Biochemist: A lone histidine sits among the leucines, isoleucines and charged side chains of this helical site on the ATP-dependent Clp protease proteolytic subunit from an unclassified Oceanicaulis. We start with a 68-residue minibinder.

The target: MKHPVYASQLIFEAPRVWCFALGAGGTLEQSAALIRDLARRLARPVLSGLIIDYRAAVLRRLINEYSELALSMSIHVPPGLRVSYLSSGRNSRPAALMVDLLRERAVDARSFTDWSDVLGWLGCDGSISDPLPNHDEDSVVLI

The starting binder: MRYESPFERLLRRYPEARRAFRARDPEALAEFVARSDDPELREALRSGSPLSLAPFGDRARELLRERQ

In silico complex, binder last:
């Protein structure tokens, strides 16, 4: 039985917002695939917001891996893009760590526990339903 | 900066490498690393974390190999 490492999806067109929902713990190669996909989405068309959904994530990262991810995101996230981490209680510490690391690197990042609060901060219509599991097929990474 | 990675430290030491990385310019990064006297910098590009280099790292590593 296969479980996704991550999946991604366009959530809203204007403002343009993408969501990356993490699932099963990935290898470094699978995490690199996520970063390549993220970089592609950041390049074109221009995003206004990004959601990193940790609610179902299985995270087995070392501290240096979080800092490497924060570096990569900080270089590629353009000024003004709002980065939202969405977490459960169990994943709130990793989400808070990423927000801290990104903010130290001048990224406008926040963490939330409610989908509606994320939409509010990103300026999206509050009627958009939580998208899991309706991700773009070519953006899904399976184990 | 909290939890500065080894790669971030090298980019801080080498402003030209940092500029190439921020510009997402794999040719400039590979060229600078190839002419550098610092084996730590060369090793960081060759075997650096996929997380740090993923958006352009594969191309920069390929170009470095072609110059070596």
């Amino acid at each position: 039985m296969k479980h996704p490492v991550y999946a991604s999806q366009l959530i809203f067109e204007a403002p343009r917002v993408w969501c990356f929902a993490l699932g099963a713990g990935g290898t470094l190669e699978q995490s690199a695939a996520l970063i390549r996909d993220l970089a592609r989405r950041l390049a074109r068309p221009v995003l206004s917001g990004l959601i990193i959904d940790y609610r179902a994530a299985v995270l087995r990262r070392l501290i240096n891996e979080y800092s490497e991810l924060a570096l990569s995101m900080s270089i590629h996230v353009p000024p003004g893009l709002r980065v939202s981490y969405l977490s459960s209680g169990r994943n709130s510490r990793p989400a808070a760590l990423m927000v801290d690391l990104l903010r130290e690197r001048a990224v406008d990042a926040r963490s939330f526990t409610d989908w509606s609060d994320v939409l509010g901060w990103l300026g999206c219509d509050g009627s958009i339903s939580d998208p899991l599991p309706n991700h773009d097929e070519d953006s899904v990474v399976l184990i | 900066m909290r939890y500065e990675s080894p790669f971030e430290r090298l980019l801080r030491r080498y402003p030209e490498a940092r500029r190439a990385f921020r510009a997402r310019d794999p040719e400039a990064l590979a060229e600078f690393v190839a002419r550098s006297d610092d084996p730590e910098l060369r090793e960081a590009l060759r075997s650096g974390s996929p997380l740090s280099l993923a958006p352009f790292g594969d191309r920069a590593r390929e170009l470095l190999r072609e110059r070596q």

Structural biologist: That histidine is the target's His76. Every structure and binding effect we discuss is computed, not measured. Each step mutates the best binder so far, the reference, which is initially the starting design.

Biochemist: What does Arg2Gln/Arg24Leu/Leu51Val/Pro55Ile do?

Structural biologist: It is predicted to be harmful, with no reliable pose. In the reference, Arg2 pairs with target Asp100 and Arg24 hydrogen-bonds to target His76, both from loops. From helix 5, Leu51 lies against target Leu28 and Pro55 against target Ile35. Any of these could be disturbed.

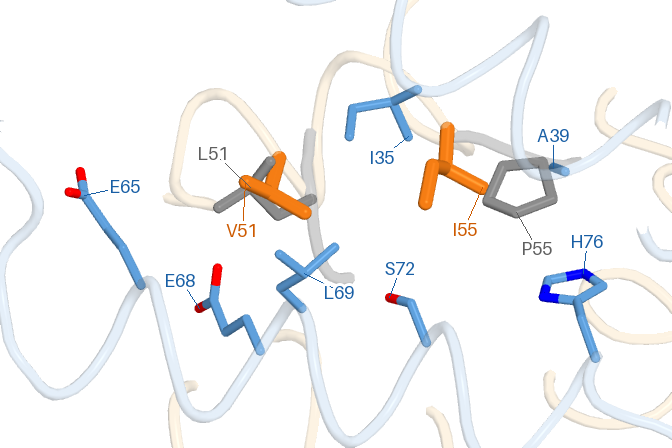
Leu51Val and Pro55Ile near target Ile35, Glu68 and His76, with old side chains gray, new ones orange and target residues blue. The close-ups each come from a single predicted structure, whose polar contacts are dashed; the text goes by what most predictions agree on, which may be fewer bonds.

Biochemist: And Glu8Asp/Ser52His/Ala54Phe?

Structural biologist: Predicted affinity is lower, and the placement is uncertain. Glu8, in helix 1, forms a salt bridge with target Arg105 that a shorter aspartate might miss. Histidine and phenylalanine also add bulk to helix 5, where Ala54 fits against target Ala32 and Ile35.

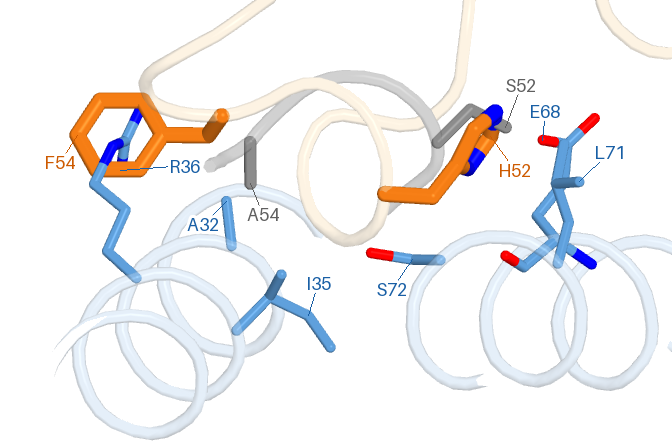
Ala54Phe and Ser52His laid onto the reference pose, near target Ala32, Ile35 and Glu68.

Biochemist: How about Tyr14Asp/Arg22Glu/Glu31Arg/Ser52Leu?

Structural biologist: It ranks worse, without a dependable complex. Arg22, in helix 2, rests on target Ile75, whereas Ser52 only grazes the target and the other two make no lasting contact. The charge changes could affect the binder's own fold.

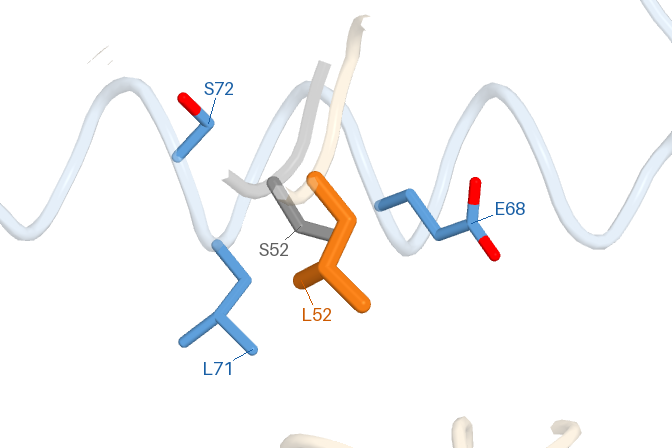
Ser52Leu beside target Glu68, Leu71 and Ser72.

Biochemist: What comes of Tyr3Gln/Arg22Glu/Ala54Phe/Pro55Asn?

Structural biologist: A poorer predicted binder, with no clear docking. Tyr3, in the opening loop, touches target Ile63, and Pro55 covers target Ile35, Ala39 and His76. Polar amides may suit these largely nonpolar surfaces badly, though the other mutations could contribute.

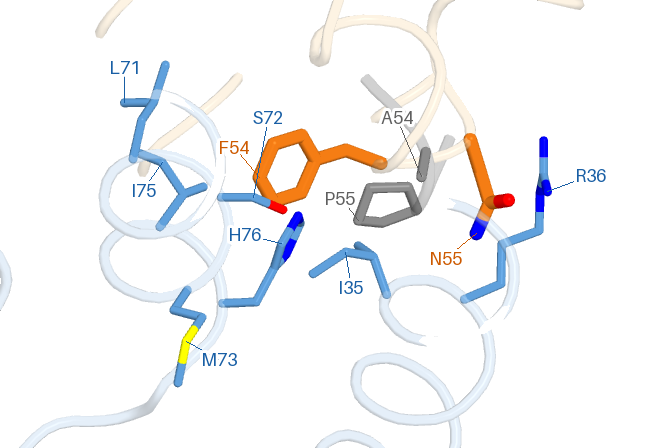
Pro55Asn and Ala54Phe laid onto the reference pose, near target Ile35, Ile75 and His76.

Biochemist: And Pro6His/Glu8Phe/Arg22Leu?

Structural biologist: That is predicted to be deleterious, and the pose is unresolved. Pro6 has no steady contact to lose, but phenylalanine cannot reproduce Glu8's salt bridge to target Arg105. Whether leucine could replace Arg22 against target Ile75 stays open.

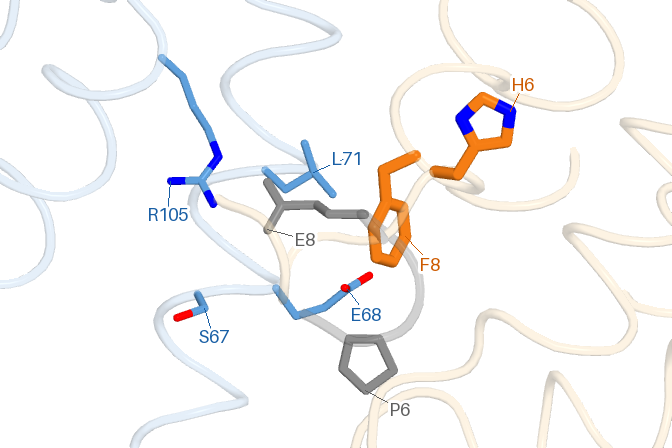
Glu8Phe and Pro6His near target Ser67, Leu71 and Arg105.

Biochemist: Where does Glu4Gln/Arg24Leu/Ala54Val/Asp58Pro land?

Structural biologist: It ranks worse, with no trustworthy placement. Leucine cannot make Arg24's side-chain hydrogen bond to target His76, valine may crowd Ala54's spot, and proline could distort helix 6. Glu4 only brushes target Arg105.

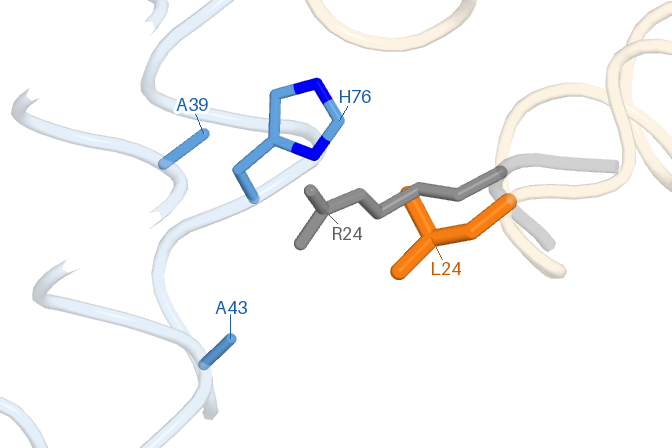
Arg24Leu laid onto the reference pose, near target Ala39, Ala43 and His76.

Biochemist: What about Asp58Lys alone?

Structural biologist: Predicted affinity is lower, and no convincing pose emerges. Asp58, in helix 6, has no steady partner on the target, so the contacts don't explain this.

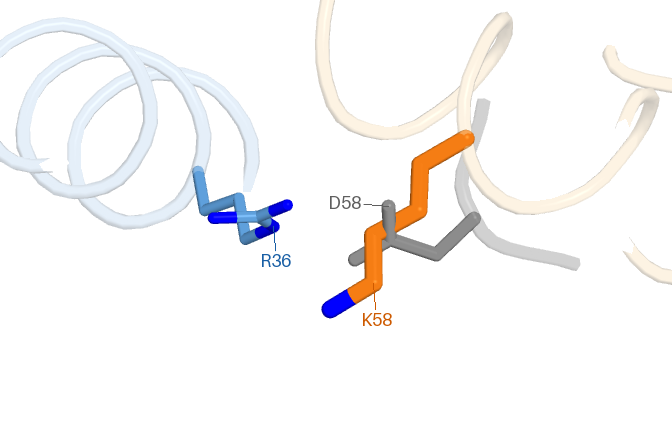
Asp58Lys laid onto the reference pose, near target Arg36.

Biochemist: And Tyr3Val/Phe7Tyr/Leu51Phe?

Structural biologist: The set is predicted to be harmful, with uncertain docking. Leu51 nestles among target Leu28, Ser31, Glu65 and Glu68, where a rigid ring may not fit. Valine also removes the Tyr3 ring from target Ile63, while Phe7 in helix 1 hardly reaches target Leu71.

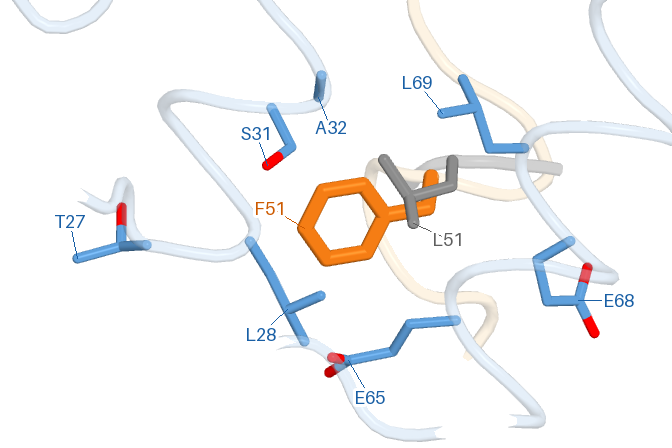
Leu51Phe laid onto the reference pose, near target Leu28, Ser31, Glu65 and Glu68.

Biochemist: How does Phe21Tyr/Ala60Gly/Arg67Leu fare?

Structural biologist: It ranks far better and becomes the reference. Phe21, in helix 2, lies on target Leu71 and Ile75. In a shifted pose, tyrosine lies on target Ile75 and His76, with a backbone hydrogen bond to the histidine. Binder Arg22 gains a hydrogen bond to the backbone of target Ile75, while Met1 and Tyr3 lose packing. Positions 60 and 67, in helix 6, stay off the interface, but this step cannot apportion credit.

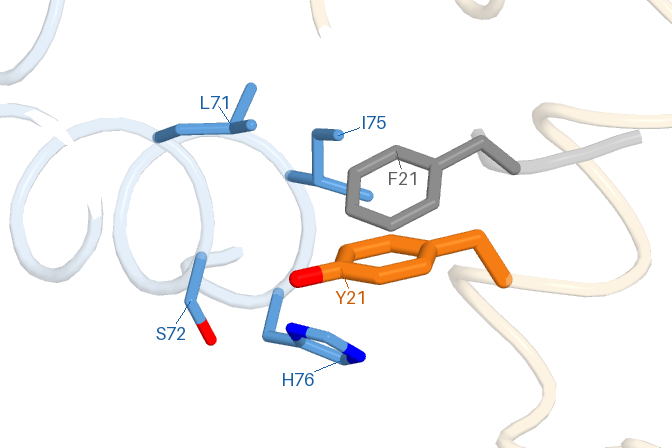
Phe21Tyr beside target Leu71, Ile75 and His76.

Biochemist: What does Arg2Lys/Leu51Ser/Gly57Asp give?

Structural biologist: A much poorer predicted binder that finds no settled position. Leu51 now also reaches target Ala32 and Ile35, and a small polar serine would probably leave that patch uncovered. Arg2's packing on target Glu104 and Arg105 is at stake too, while the loop residue Gly57 just skims target Arg36.

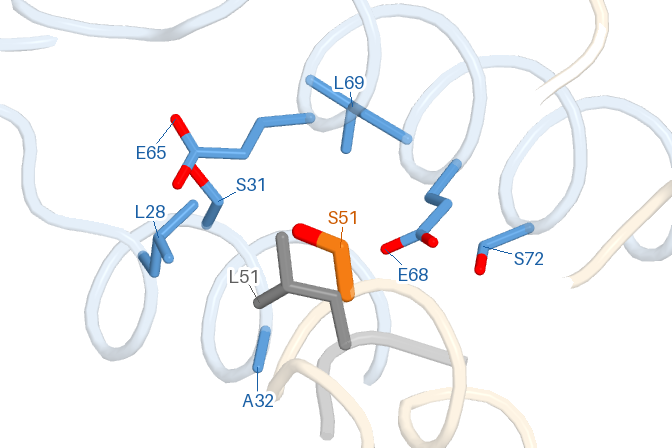
Leu51Ser near target Leu28, Ser31, Ala32 and Glu68.

Biochemist: And Tyr3Pro/Ser47Gly/Ala54Phe/Arg61Ala?

Structural biologist: Predicted affinity is far lower, with no reliable complex. Of these positions, only Ala54 sits firmly on the target, against Ala32 and Ile35. Crowding by phenylalanine is plausible, but that mutation never appears alone.

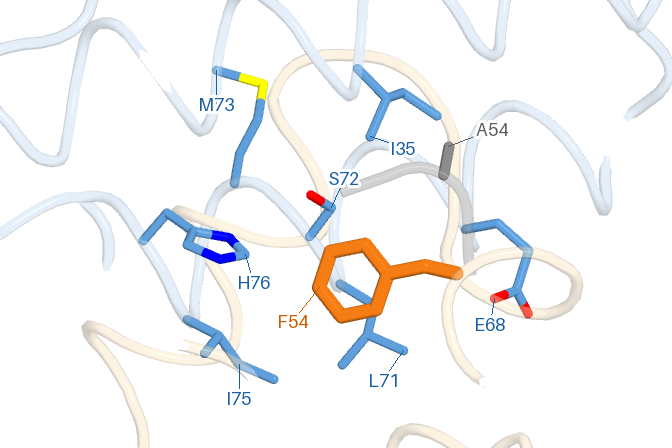
Ala54Phe laid onto the reference pose, near target Ile35, Ser72 and His76.

Biochemist: What about Ser52Ala by itself?

Structural biologist: It is predicted to be strongly deleterious. In this reference, Ser52 hydrogen-bonds to target Glu68, which alanine merely grazes. The pose shifts, and binder Arg2 stops packing on target Glu104 and Arg105. The hydroxyl may help hold this particular arrangement.

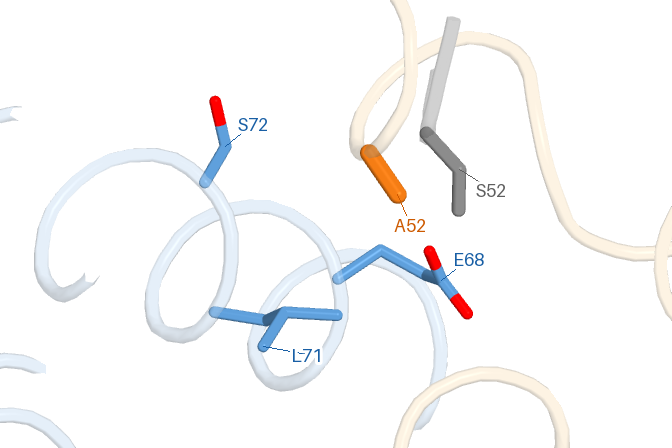
Ser52Ala beside target Glu68, Leu71 and Ser72.

Biochemist: And Tyr21Phe?

Structural biologist: That ranks far worse. Phenylalanine keeps both the packing on target Ile75 and His76 and the backbone hydrogen bond, while contacts rearrange around binder Arg2 and Tyr3. This isolates the tyrosine hydroxyl as valuable here, although the contacts don't show why.

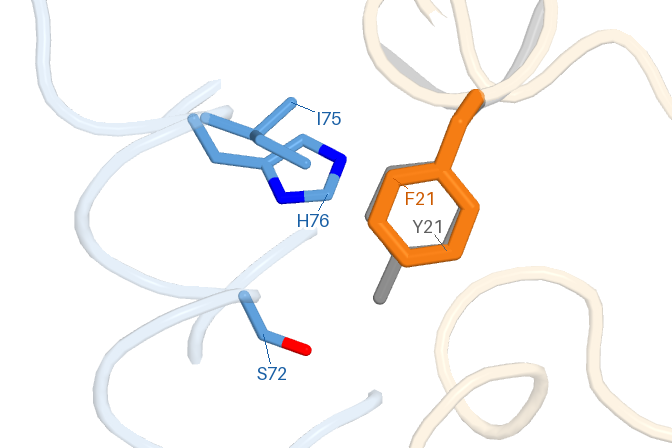
Tyr21Phe beside target Ser72, Ile75 and His76.

Biochemist: How about Phe7Lys/Leu11Phe/Tyr21Phe?

Structural biologist: It is predicted to be very harmful, and no clear pose remains. Besides removing that hydroxyl, it puts a charge where Phe7 now rests on the hydrophobic target Leu71. It also enlarges Leu11, a helix 1 residue at the fringe of target Ile75.

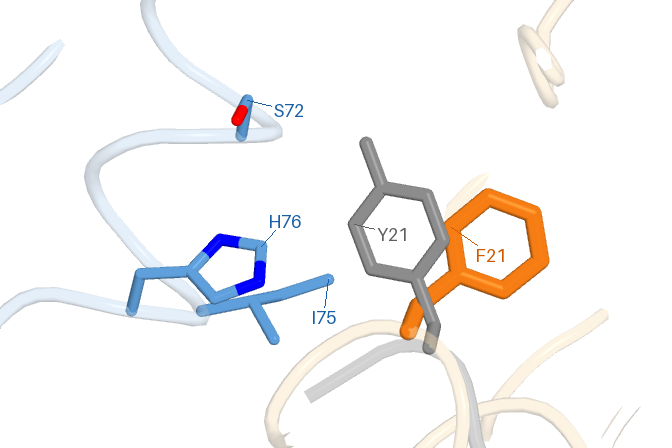
Tyr21Phe laid onto the reference pose, near target Ser72, Ile75 and His76.

Biochemist: What does Arg24Lys do?

Structural biologist: Predicted affinity is far higher, so this is the new reference. Arginine lies against target Ala39 and Arg40, and lysine keeps only Ala39. Elsewhere, binder Met1 regains target Arg105, and binder Arg2 regains its salt bridge to target Asp100 and backbone bond to Glu104, though Tyr21 loses its backbone bond. The benefit may come from this wider readjustment more than from lysine's own contact.

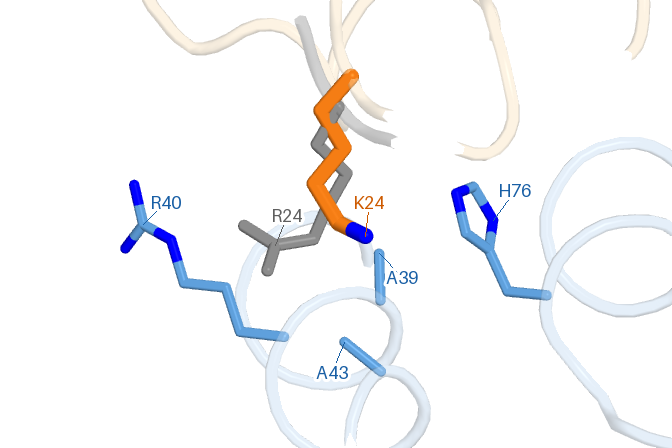
Arg24Lys near target Ala39, Arg40 and His76.

Biochemist: And Tyr21Leu/Lys24Leu/Ser49His?

Structural biologist: This is a far poorer predicted binder. Leu21 keeps target Ile75 but loses His76, and Leu24 adds packing on target Arg40. In the loop before helix 5, histidine trades Ser49's hydrogen bond to target Glu68 for packing on Glu68 and Leu28. Binder Met1 and Arg2 lose their regained contacts. The extra packing apparently cannot offset these losses.

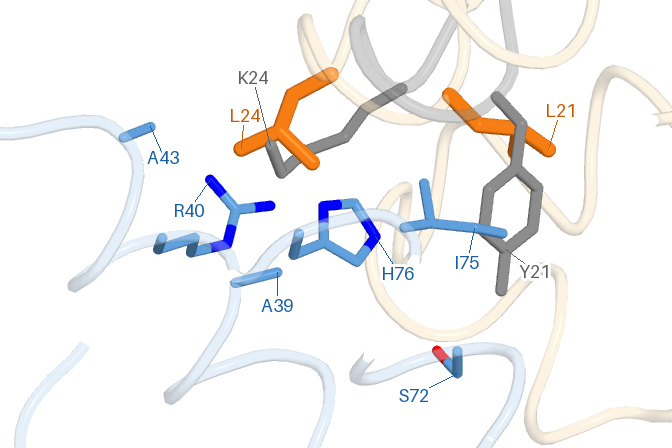
Lys24Leu and Tyr21Leu near target Ala39, Arg40, Ile75 and His76.

Biochemist: What about Gly48Ala?

Structural biologist: It ranks far worse, with no dependable placement. Gly48 is in a loop with no steady target contact, so the interface offers no explanation. Loop geometry might matter in this sequence.

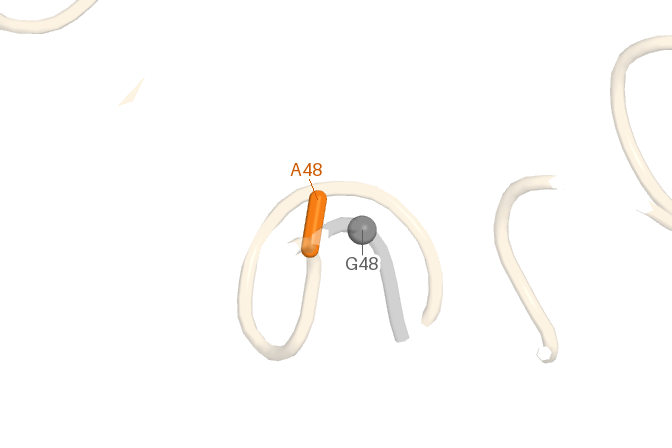
Gly48Ala, with no target residue close enough to be drawn.

Biochemist: And Arg2Gln/Leu11Thr/Leu51Ala/Ala54Tyr?

Structural biologist: Predicted affinity is much lower, and the docking is unresolved. Glutamine cannot form Arg2's salt bridges to target Asp100 and Glu104. Threonine and alanine offer less hydrophobic surface than Leu11, now on target Ile75, and Leu51, while tyrosine may overfill Ala54's space.

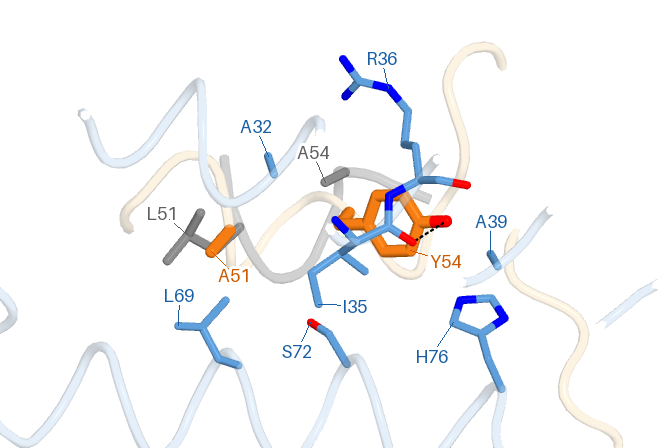
Leu51Ala and Ala54Tyr near target Ala32, Ile35 and Ser72.

Biochemist: How does Lys24Arg/Ser47Glu/Gly48Ala/Ser52Ala fare?

Structural biologist: It is predicted to be beneficial and becomes the reference. Arg24 again reaches target Arg40, despite their like charges, and binder Tyr21 and Arg22 gain backbone hydrogen bonds to target His76. Glu47, in helix 4, and Ala48 make no steady contact. Ser52 only grazes target Glu68 in the preceding reference, so alanine may now cost little. Both alanine mutations rank far worse alone, and lysine earlier outranks arginine, so context evidently matters and no single mutation earns the credit.

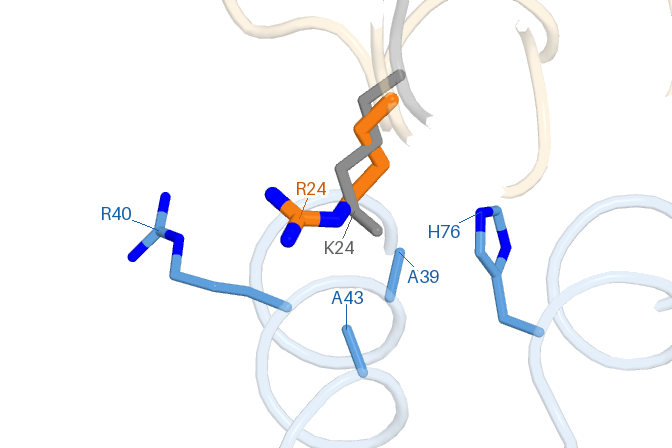
Lys24Arg near target Ala39, Arg40 and His76.

Biochemist: Which design is best overall?

Structural biologist: That one. It carries Phe21Tyr/Ser47Glu/Gly48Ala/Ser52Ala/Ala60Gly/Arg67Leu, ranks far better than the start, and has a confidently predicted interface.

Its sequence: MRYESPFERLLRRYPEARRAYRARDPEALAEFVARSDDPELREALREASPLALAPFGDRGRELLRELQ

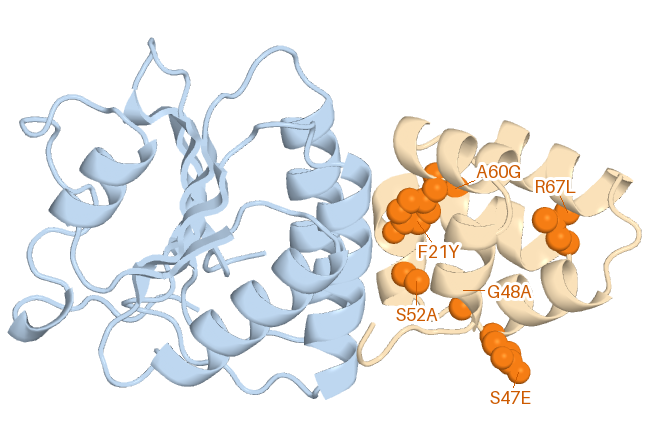
The final complex, with the target pale blue, the binder pale orange and side chains that differ from the start as orange spheres.

Biochemist: So what does this target want from a binder?

Structural biologist: The predictions favor tyrosine at binder position 21, against target Ile75 and His76, where even phenylalanine ranks far worse. They also favor a compact nonpolar face on helix 5, with Leu51 over target Leu28, Ala32 and Ile35, and the small Ala54 and Pro55 beside it. Binder Phe7 covers target Leu71, and Tyr3 covers target Ile63 and Leu101.

Around that packing, they favor complementary polar groups: binder Arg2 with target Asp100 and Glu104, binder Glu8 with target Arg105, binder Arg61 with target Glu29, and binder Ser49 with target Glu68. Position 24 suits lysine or arginine, depending on the rest of the sequence.

They disfavor bulk at 54, resizing Leu51, and removing those salt bridges, although that evidence comes from combined mutations. They also argue against treating positions 48, 52 and 58 as free to change, since a single mutation at each can lower predicted affinity despite little or no packing on the target.